# Reading an Arginine-Rich Groove: A Helical Minibinder on an RNA Phosphodiesterase

The target is RNA 2',3'-cyclic phosphodiesterase from *Caldisericum exile*, an enzyme whose family is known for a pair of histidine- and threonine-containing motifs at the active site. The site poses a mixed chemical problem. Arginines and lysines line much of it, aromatic and aliphatic side chains lie between them, and a run of glutamates sits at one edge. A binder must answer positive charge without crowding the greasy patches or setting acid against acid. Structures and outcomes alike were computed, not measured, so every binding effect described here is a prediction.

Target sequence: MRIFISLKTTPYEDELFKILCDLKKKIRGDIKWVSKDNLHVTTKFLGEVEESFLQEIFRIVKETVKISKPFSFEIKGISGFPKKDFARVLFFSIVDFDKNIENIMKILDKDFEKYHFKREESYVPHITFGRCRRNYINLNEYKFEDFDFVVNALGLTVYESILMSNGPIYKEIETFNFKD

Starting minibinder, the first lead: GELTVVEKMKLAIVEYLYNYADELGMSLEDIDEIVADDGNEDPDDFLDEMVKMFPKHKEKLIELAKEAR

In silico complex, binder last:
């Protein structure tokens, strides 16, 4: 089963989808767009795991939320990987106050490394909205309306990614709320 | 259920490309999603698309595809 861990948050999907609809009209390229229901902030990507490992995933996530508290972050603007002017992964940028999301990502990476999961090379919190198959996009060639808004992080959710003919479906397995 | 040839290729290619996340400027999740979400069901069409996506890795991708067949 393919597993990732995401932030549980106050809703942002309706607001982001309105912005995404406008971006789809402007941005040109061979882009696989992320559906409204699939917009998320990944804190740890695990990939293919045995179902028997789920209880250990839950234990690790539960321990992480116990040492974390609810916090705010800001969704502000768009960018891309590897660079905004040479982007293959298109995303909504996050202002990560006090590095709260980055710290969670680092904790999870360290804890899962003990079970031989690969670590990320960098910890840049973001919400992917599109992936270019071959082409690179210079996002600086486009004008976008400014936006920013505050989102509250409430916990961590373990998801299964199920591949379908029309793209993945994300199934919530378990949610673990931050304390206090 | 038994994996198809393309499914075997996807797993092998993803595992290989994870070692190049920094070079690619992509997260592990992005590598998995770009490869796993490809809709080609024919192994030759899939391999051709992977080589176009990751041209610096052409020779290794061809090798991994041969091993999955």
């Amino acid at each position: 089963m393919r597993i990732f861990i995401s932030l549980k948050t106050t809703p942002y999907e309706d607001e982001l989808f309105k912005i995404l609809c406008d971006l789809k009209k402007k941005i040109r390229g061979d882009i696989k767009w992320v559906s409204k229901d699939n917009l998320h902030v990944t804190t740890k990507f695990l990939g293919e795991v045995e179902e028997s490992f789920l209880q250990e995933i839950f234990r690790i996530v539960k321990e992480t939320v116990k040492i974390s508290k609810p916090f705010s972050f800001e969704i502000k603007g768009i960018s891309g990987f590897p660079k905004k002017d040479f982007a293959r992964v298109l995303f909504f940028s996050i202002v990560d106050f006090d590095k709260n999301i980055e710290n969670i990502m680092k904790i999870l990476d360290k804890d899962f490394e003990k079970y031989h999961f690969k670590r990320e090379e960098s910890y840049v919190p973001h919400i992917t909205f599109g992936r270019c198959r071959r082409n690179y996009i210079n996002l600086n060639e486009y004008k976008f309306e400014d936006f920013d808004f505050v989102v509250n992080a409430l916990g961590l959710t373990v998801y299964e990614s199920i591949l379908m003919s029309n793209g993945p479906i994300y199934k919530e397995i378990e949610t673990f709320n931050f304390k206090d | 259920g038994e994996l198809t040839v393309v499914e075997k290729m996807k797993l092998a290619i993803v595992e290989y490309l994870y070692n190049y996340a920094d070079e690619l400027g992509m997260s592990l999740e992005d590598i998995d999603e770009i490869v796993a979400d490809d809709g080609n069901e024919d192994p030759d069409d899939f391999l051709d698309e992977m080589v176009k996506m990751f041209p610096k890795h052409k020779e290794k991708l061809i090798e991994l595809a041969k091993e999955a067949r």

## The acidic face of helix 2

The starting design laid a row of acidic residues from its second helix across the target's basic groove.

The first candidate carried E33M/F54A, and the pair is predicted to be severely damaging. In the lead, the binder's Glu33 packed on the target's Arg131 and hydrogen-bonded to Tyr170, while Phe54, in a loop, made only slight contact with Arg88. The model found no dependable placement for the variant, so its new contacts cannot be read. Methionine has no charge to offer an arginine, which may have contributed.

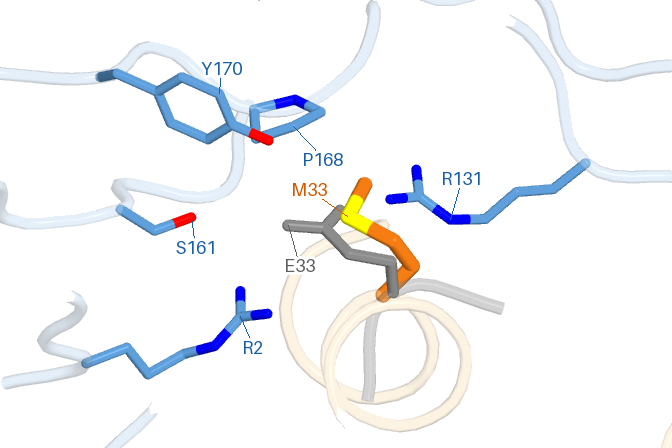
E33M laid onto the earlier design's pose, near target residues Arg131 and Tyr170, with the old side chain in gray, the new one in orange and the target in blue. Throughout, dashed lines are the polar contacts of just the one model drawn; only those that persist from model to model count as bonds in the text.

N19D/D37N came next, tried on the unchanged starting design. It too is predicted to be severely damaging. Asn19, on helix 1, had hydrogen-bonded to the target's Lys118, and Asp37, near the end of helix 2, had formed a salt bridge with Lys32. Again no reliable pose emerged. Losing the negative charge opposite Lys32 is a plausible cause, but the two changes cannot be separated.

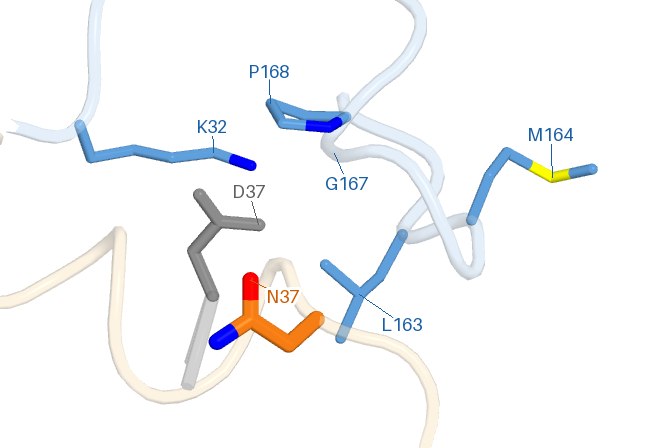
D37N laid onto the earlier design's pose, beside target residues Lys32, Leu163 and Pro168.

The following candidate, L24V/D37N, is predicted to be damaging, though less drastically. Residue 24, on helix 1, grazed the target's Pro82 with either side chain. Asn37 hydrogen-bonded to Arg2, packed on Leu163 and Pro168, and made a backbone hydrogen bond to Lys32. What it could not make was a salt bridge, and that loss probably mattered in so basic a corner.

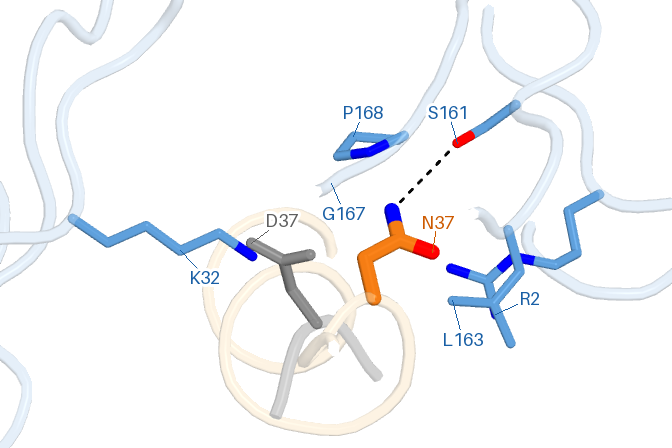
D37N among target residues Arg2, Lys32, Leu163 and Pro168.

With E29D/E33I, the prediction is a tolerated pair, about level with the current lead, which therefore stayed as it was. Glu29 had hydrogen-bonded to His40 and Thr42 on the target and packed on Thr42 and Phe45. Asp29 kept the His40 bond and the Phe45 packing and gained a salt bridge with Arg131, while Ile33 packed on Phe45. The whole pose differed, so this does not show that isoleucine suits the original arrangement.

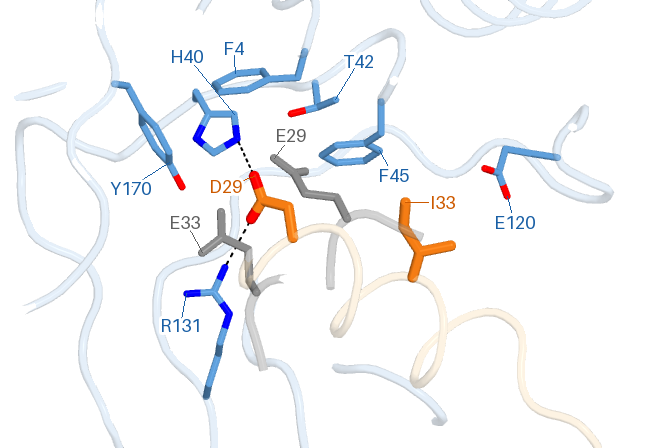
E29D and E33I near target residues His40, Phe45, Arg131 and Tyr170.

D32N/A36M is predicted to be advantageous, and both changes were carried forward into a new lead. Asp32 had formed a salt bridge with the target's Arg2 and packed on Phe45; Asn32 kept the packing and replaced the salt bridge with a hydrogen bond. Residue 36 made only light contact with Arg2 and Leu163 before and after. Nearby, Asp37 now paired with Arg2 instead of Lys32, and Glu33 gained a salt bridge with Arg131. Perhaps Asp37 supplied the charge that residue 32 gave up, but the share owed to each change is unknown.

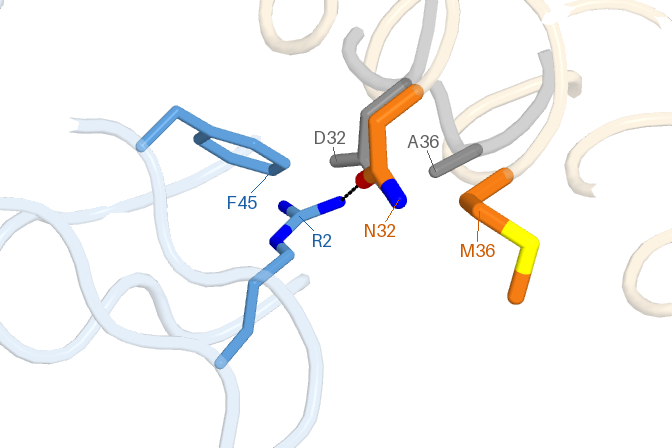
D32N and A36M, with target residues Arg2 and Phe45.

## Between helix 2 and the edge of helix 3

E29R/E49D, built on the new lead, is predicted to be severely damaging. The contacts alone would not suggest it: Arg29 packed on the target's Phe4, His40, Thr42 and Phe45 and hydrogen-bonded to His40, Thr42 and Tyr170. Asp49, on helix 3, lost the light touch that Glu49 had on Arg133 and Arg134. One possible reason is that another positive charge is unwelcome on so basic a surface.

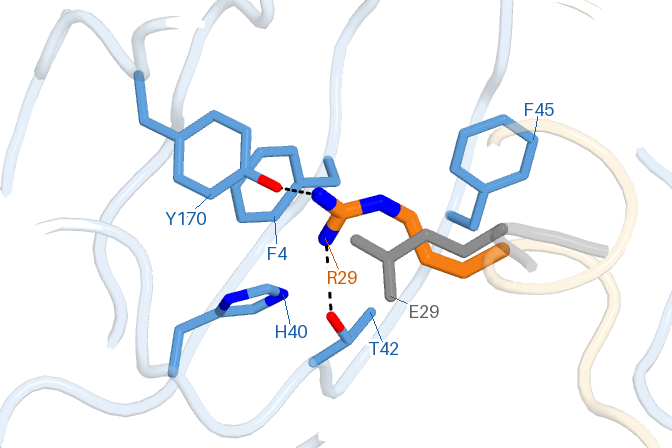
E29R surrounded by target residues Phe4, His40, Thr42, Phe45 and Tyr170.

E33D/E49D is predicted to be tolerated, with no real change from the lead, which was kept. Asp33 retained the packing and salt bridge with Arg131 but lost the hydrogen bond to Tyr170, as might be expected of a shorter acid. Asp49 formed a salt bridge with Arg134. Since E49D was acceptable here, suspicion for the previous result leans towards E29R, without proof.

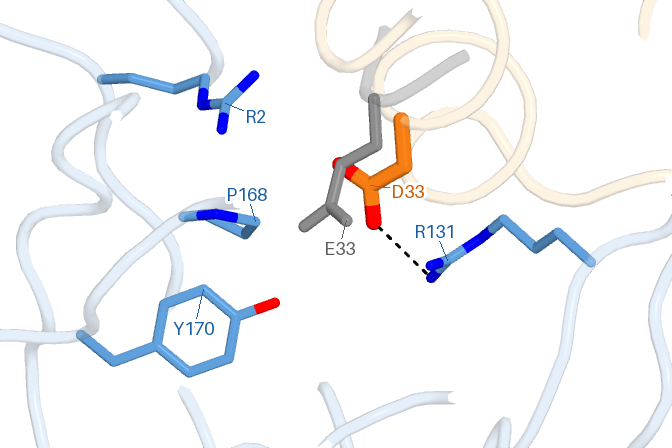
E33D facing target residues Arg131 and Tyr170.

The E29D/D30S candidate is predicted to be damaging. Asp29 kept its hydrogen bond to Thr42 but lost the one to His40. Asp30 had packed on the target's Val89 and formed a salt bridge with Arg131; Ser30 only brushed Phe81, Val89 and His126. An uncharged serine cannot replace that ion pair, a likely part of the cost, although E29D may have added to it.

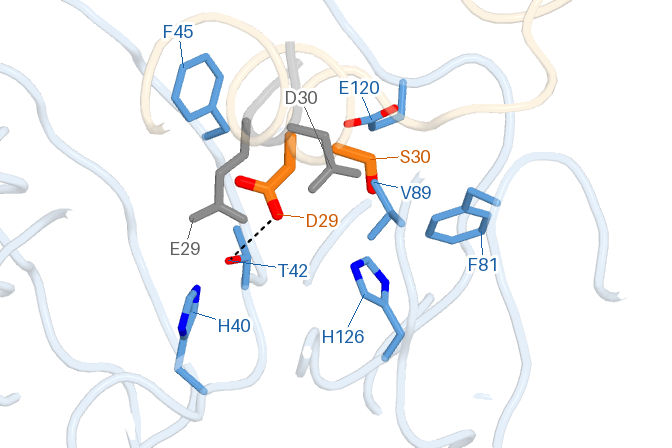
E29D and D30S near target residues His40, Thr42, Val89 and His126.

## Helix 1, the first turn and the glutamate edge

D22M/G25W is predicted to be damaging. Asp22, at the end of helix 1, sat close to the like-charged Glu121 of the target, packed on it and made a backbone hydrogen bond to it. Met22 removed the repulsion and kept the packing but lost the backbone bond, while Trp25 gained packing on Pro82. The contacts do not settle why this fared worse; a bulky side chain in place of a loop glycine may have strained the turn.

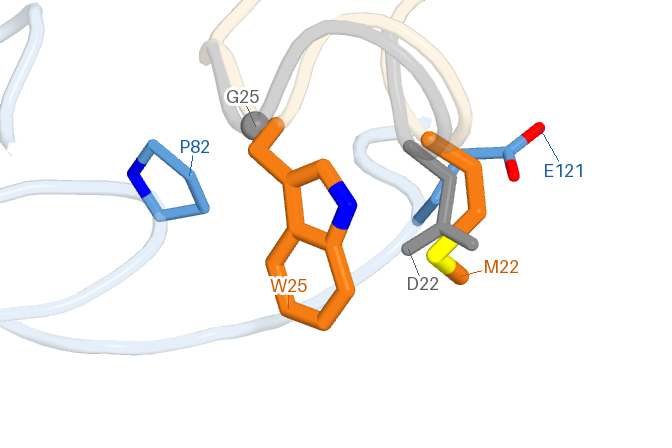
D22M and G25W beside target residues Glu121 and Pro82.

L28E/M53N is predicted to be severely damaging. At the start of helix 2, Leu28 packed on the target's Lys118 and Glu120, and its backbone hydrogen-bonded to Glu120. On helix 3, Met53 packed on Arg133 and made a backbone hydrogen bond to Arg88. No trustworthy pose was found for the variant. An acid at position 28 would face a cluster of target glutamates, so repulsion is a reasonable suspicion, but M53N may share the blame.

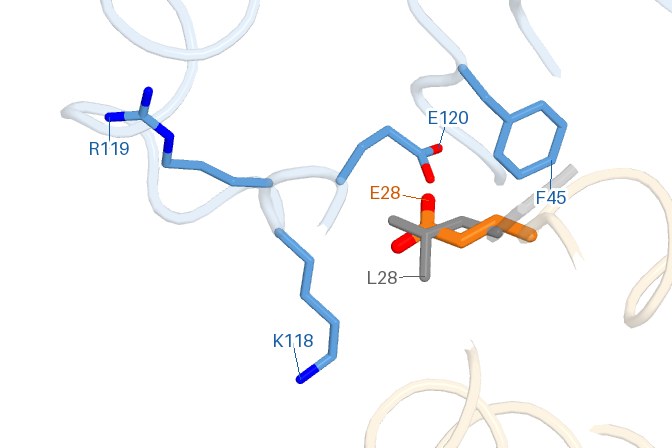
L28E laid onto the earlier design's pose, near target residues Lys118, Arg119 and Glu120.

D37E/K52I is predicted to be tolerated, leaving the lead in place. Glu37 exchanged the salt bridge with Arg2 for one with Lys32, and its packing moved from Leu163 to Pro168. Glu33, in turn, paired with Arg2 rather than Arg131. Ile52, on helix 3, removed a positive charge that had sat near Arg134 but barely met the target. Keeping an acid at position 37 probably helped preserve the balance.

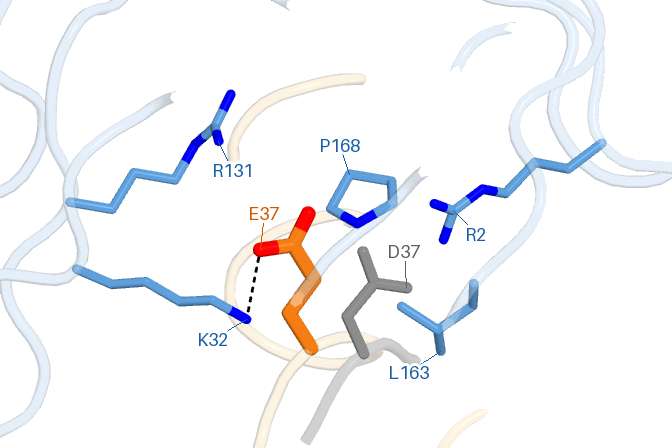
D37E among target residues Arg2, Lys32, Leu163 and Pro168.

## The His40–Phe45 surface and its surroundings

E29W/E49W is predicted to be severely damaging, despite broad new contact. Trp29 packed on the target's Phe4, His40, Thr42, Phe45 and Tyr170 and hydrogen-bonded to His40. Trp49 packed on Arg133 and Arg134, and its side chain hydrogen-bonded to the backbone of Arg133. Meanwhile, Asp30 lost its salt bridge with Arg131. Two such large side chains may have gained surface at the expense of better-placed charge.

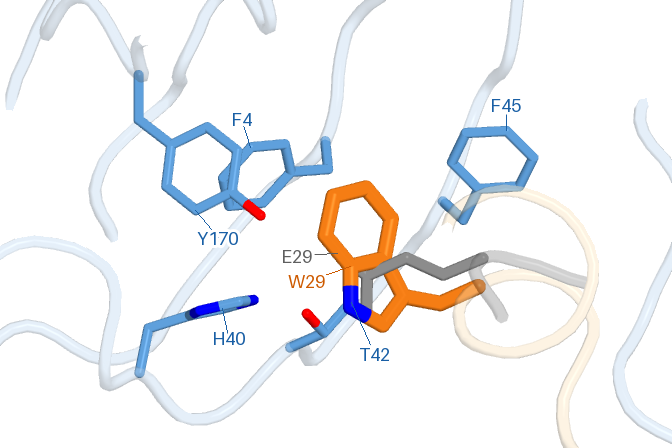
E29W against target residues Phe4, His40, Thr42, Phe45 and Tyr170.

E29K/N32F is predicted to be damaging. Lys29 packed on Phe4, Thr42 and Phe45 and hydrogen-bonded to His40 and Tyr170. Phe32 packed on Arg2 and Phe45 but lost asparagine's hydrogen bond to Arg2, which a hydrocarbon ring cannot replace. That may explain part of the result; the lysine's contribution remains unresolved.

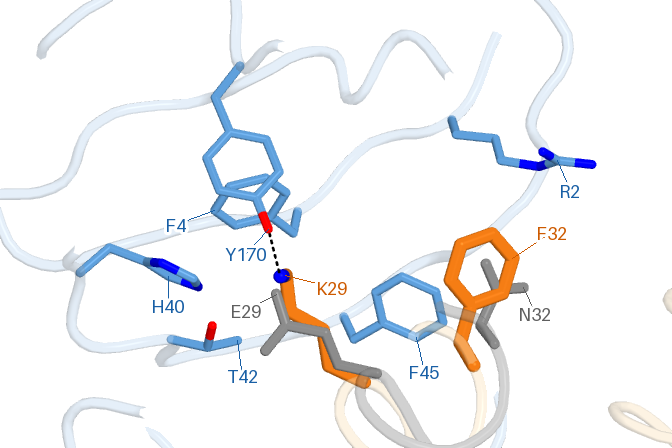
E29K and N32F near target residues Arg2, Phe4, His40, Phe45 and Tyr170.

G25I/L28Y is predicted to be severely damaging. Ile25 gained packing on Pro82. Tyr28 packed on Phe45, giving up both Leu28's packing on Lys118 and Glu120 and its backbone hydrogen bond to Glu120. The larger, more polar tyrosine seems a poor substitute for leucine here, though the loop change could also have done harm.

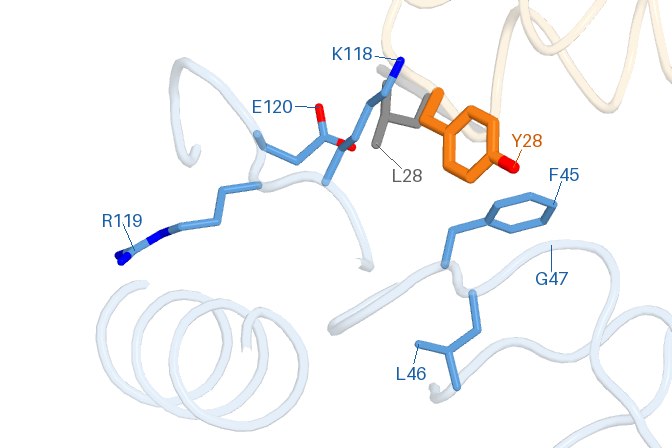
L28Y near target residues Phe45, Lys118 and Glu120.

D30L/M53W is predicted to be severely damaging, and the model again gave no dependable pose. Leucine cannot form the salt bridge that Asp30 made with Arg131, a likely handicap. Met53's packing on Arg133 was also put at risk by a much larger side chain, so neither change can be singled out.

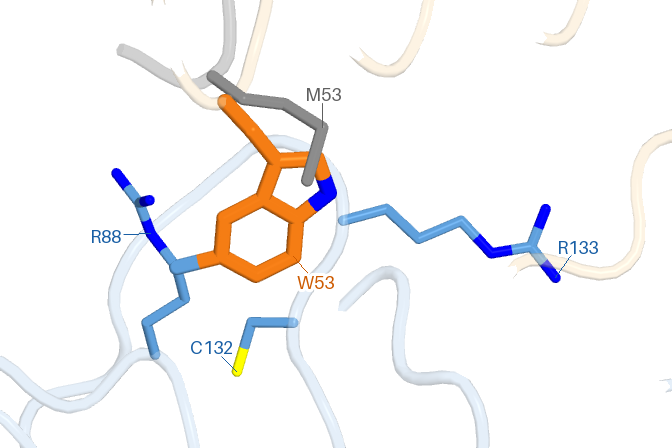
M53W near target residues Arg88, Cys132 and Arg133.

L11Y/E29H is predicted to be advantageous, and both changes joined the lead. Leu11, on helix 1, had no steady contact with the target; Tyr11 packed on Glu48 and hydrogen-bonded to it. His29 kept Glu29's hydrogen bonds to His40 and Thr42 and its packing on Thr42 and Phe45, and added packing on Phe4 and His40. Histidine may suit this spot by joining an aromatic ring to polar character in less bulk than tryptophan. The gain belongs to the pair, since neither change was tested alone.

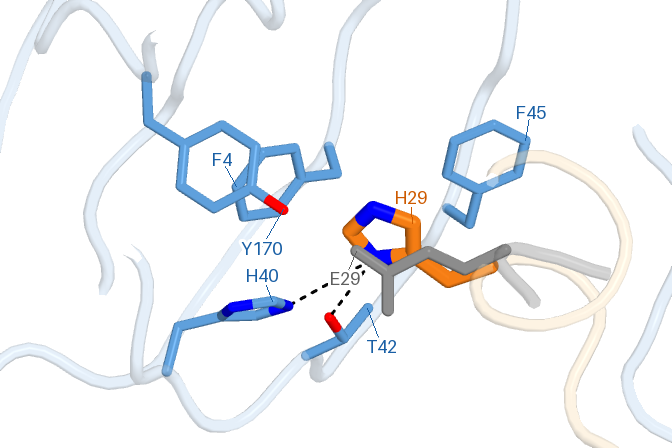
E29H with target residues Phe4, His40, Thr42, Phe45 and Tyr170.

## The assembled interface

This last candidate is the best of the series, and it is predicted to be far more favorable than the starting design. It carries L11Y, E29H, D32N and A36M.

Best design: GELTVVEKMKYAIVEYLYNYADELGMSLHDINEIVMDDGNEDPDDFLDEMVKMFPKHKEKLIELAKEAR

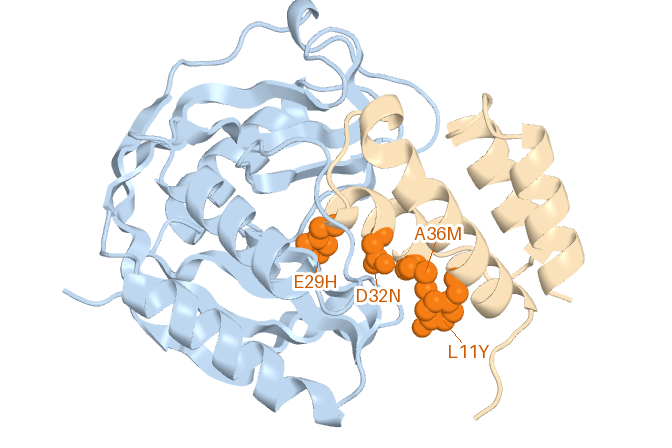
The whole complex, with the target in pale blue, the binder in pale orange and the side chains that differ from the start as orange spheres.

## What this target wants from a binder

The predictions favor a helix 2 that meets the basic groove with well-spaced acids. Position 37 appears to want a negative charge: aspartate and glutamate were both acceptable, while both candidates with asparagine fared worse. Aspartate at 30 is favored for its pairing with Arg131, since serine and leucine each appeared in damaging pairs. At 33, glutamate or aspartate fits the lead's pose; isoleucine was tolerated only in a different one.

Not every position needs a charge. Asparagine at 32 can hydrogen-bond to Arg2 while packing on Phe45. Position 29 favors a side chain that is both polar and able to pack, with histidine in the best design; arginine, lysine and tryptophan all touched more of the target yet came in losing pairs.

Near the glutamate edge, the predictions favor leucine at 28, a small glycine at 25 and no added acid. On helix 3, methionine at 53 is worth keeping, while position 49 accepts either acid. Tyrosine at 11 offers a useful reach to Glu48.

Because changes came in pairs, these preferences are leads to test singly. The broader lesson is firmer: more contact did not reliably mean better predicted binding.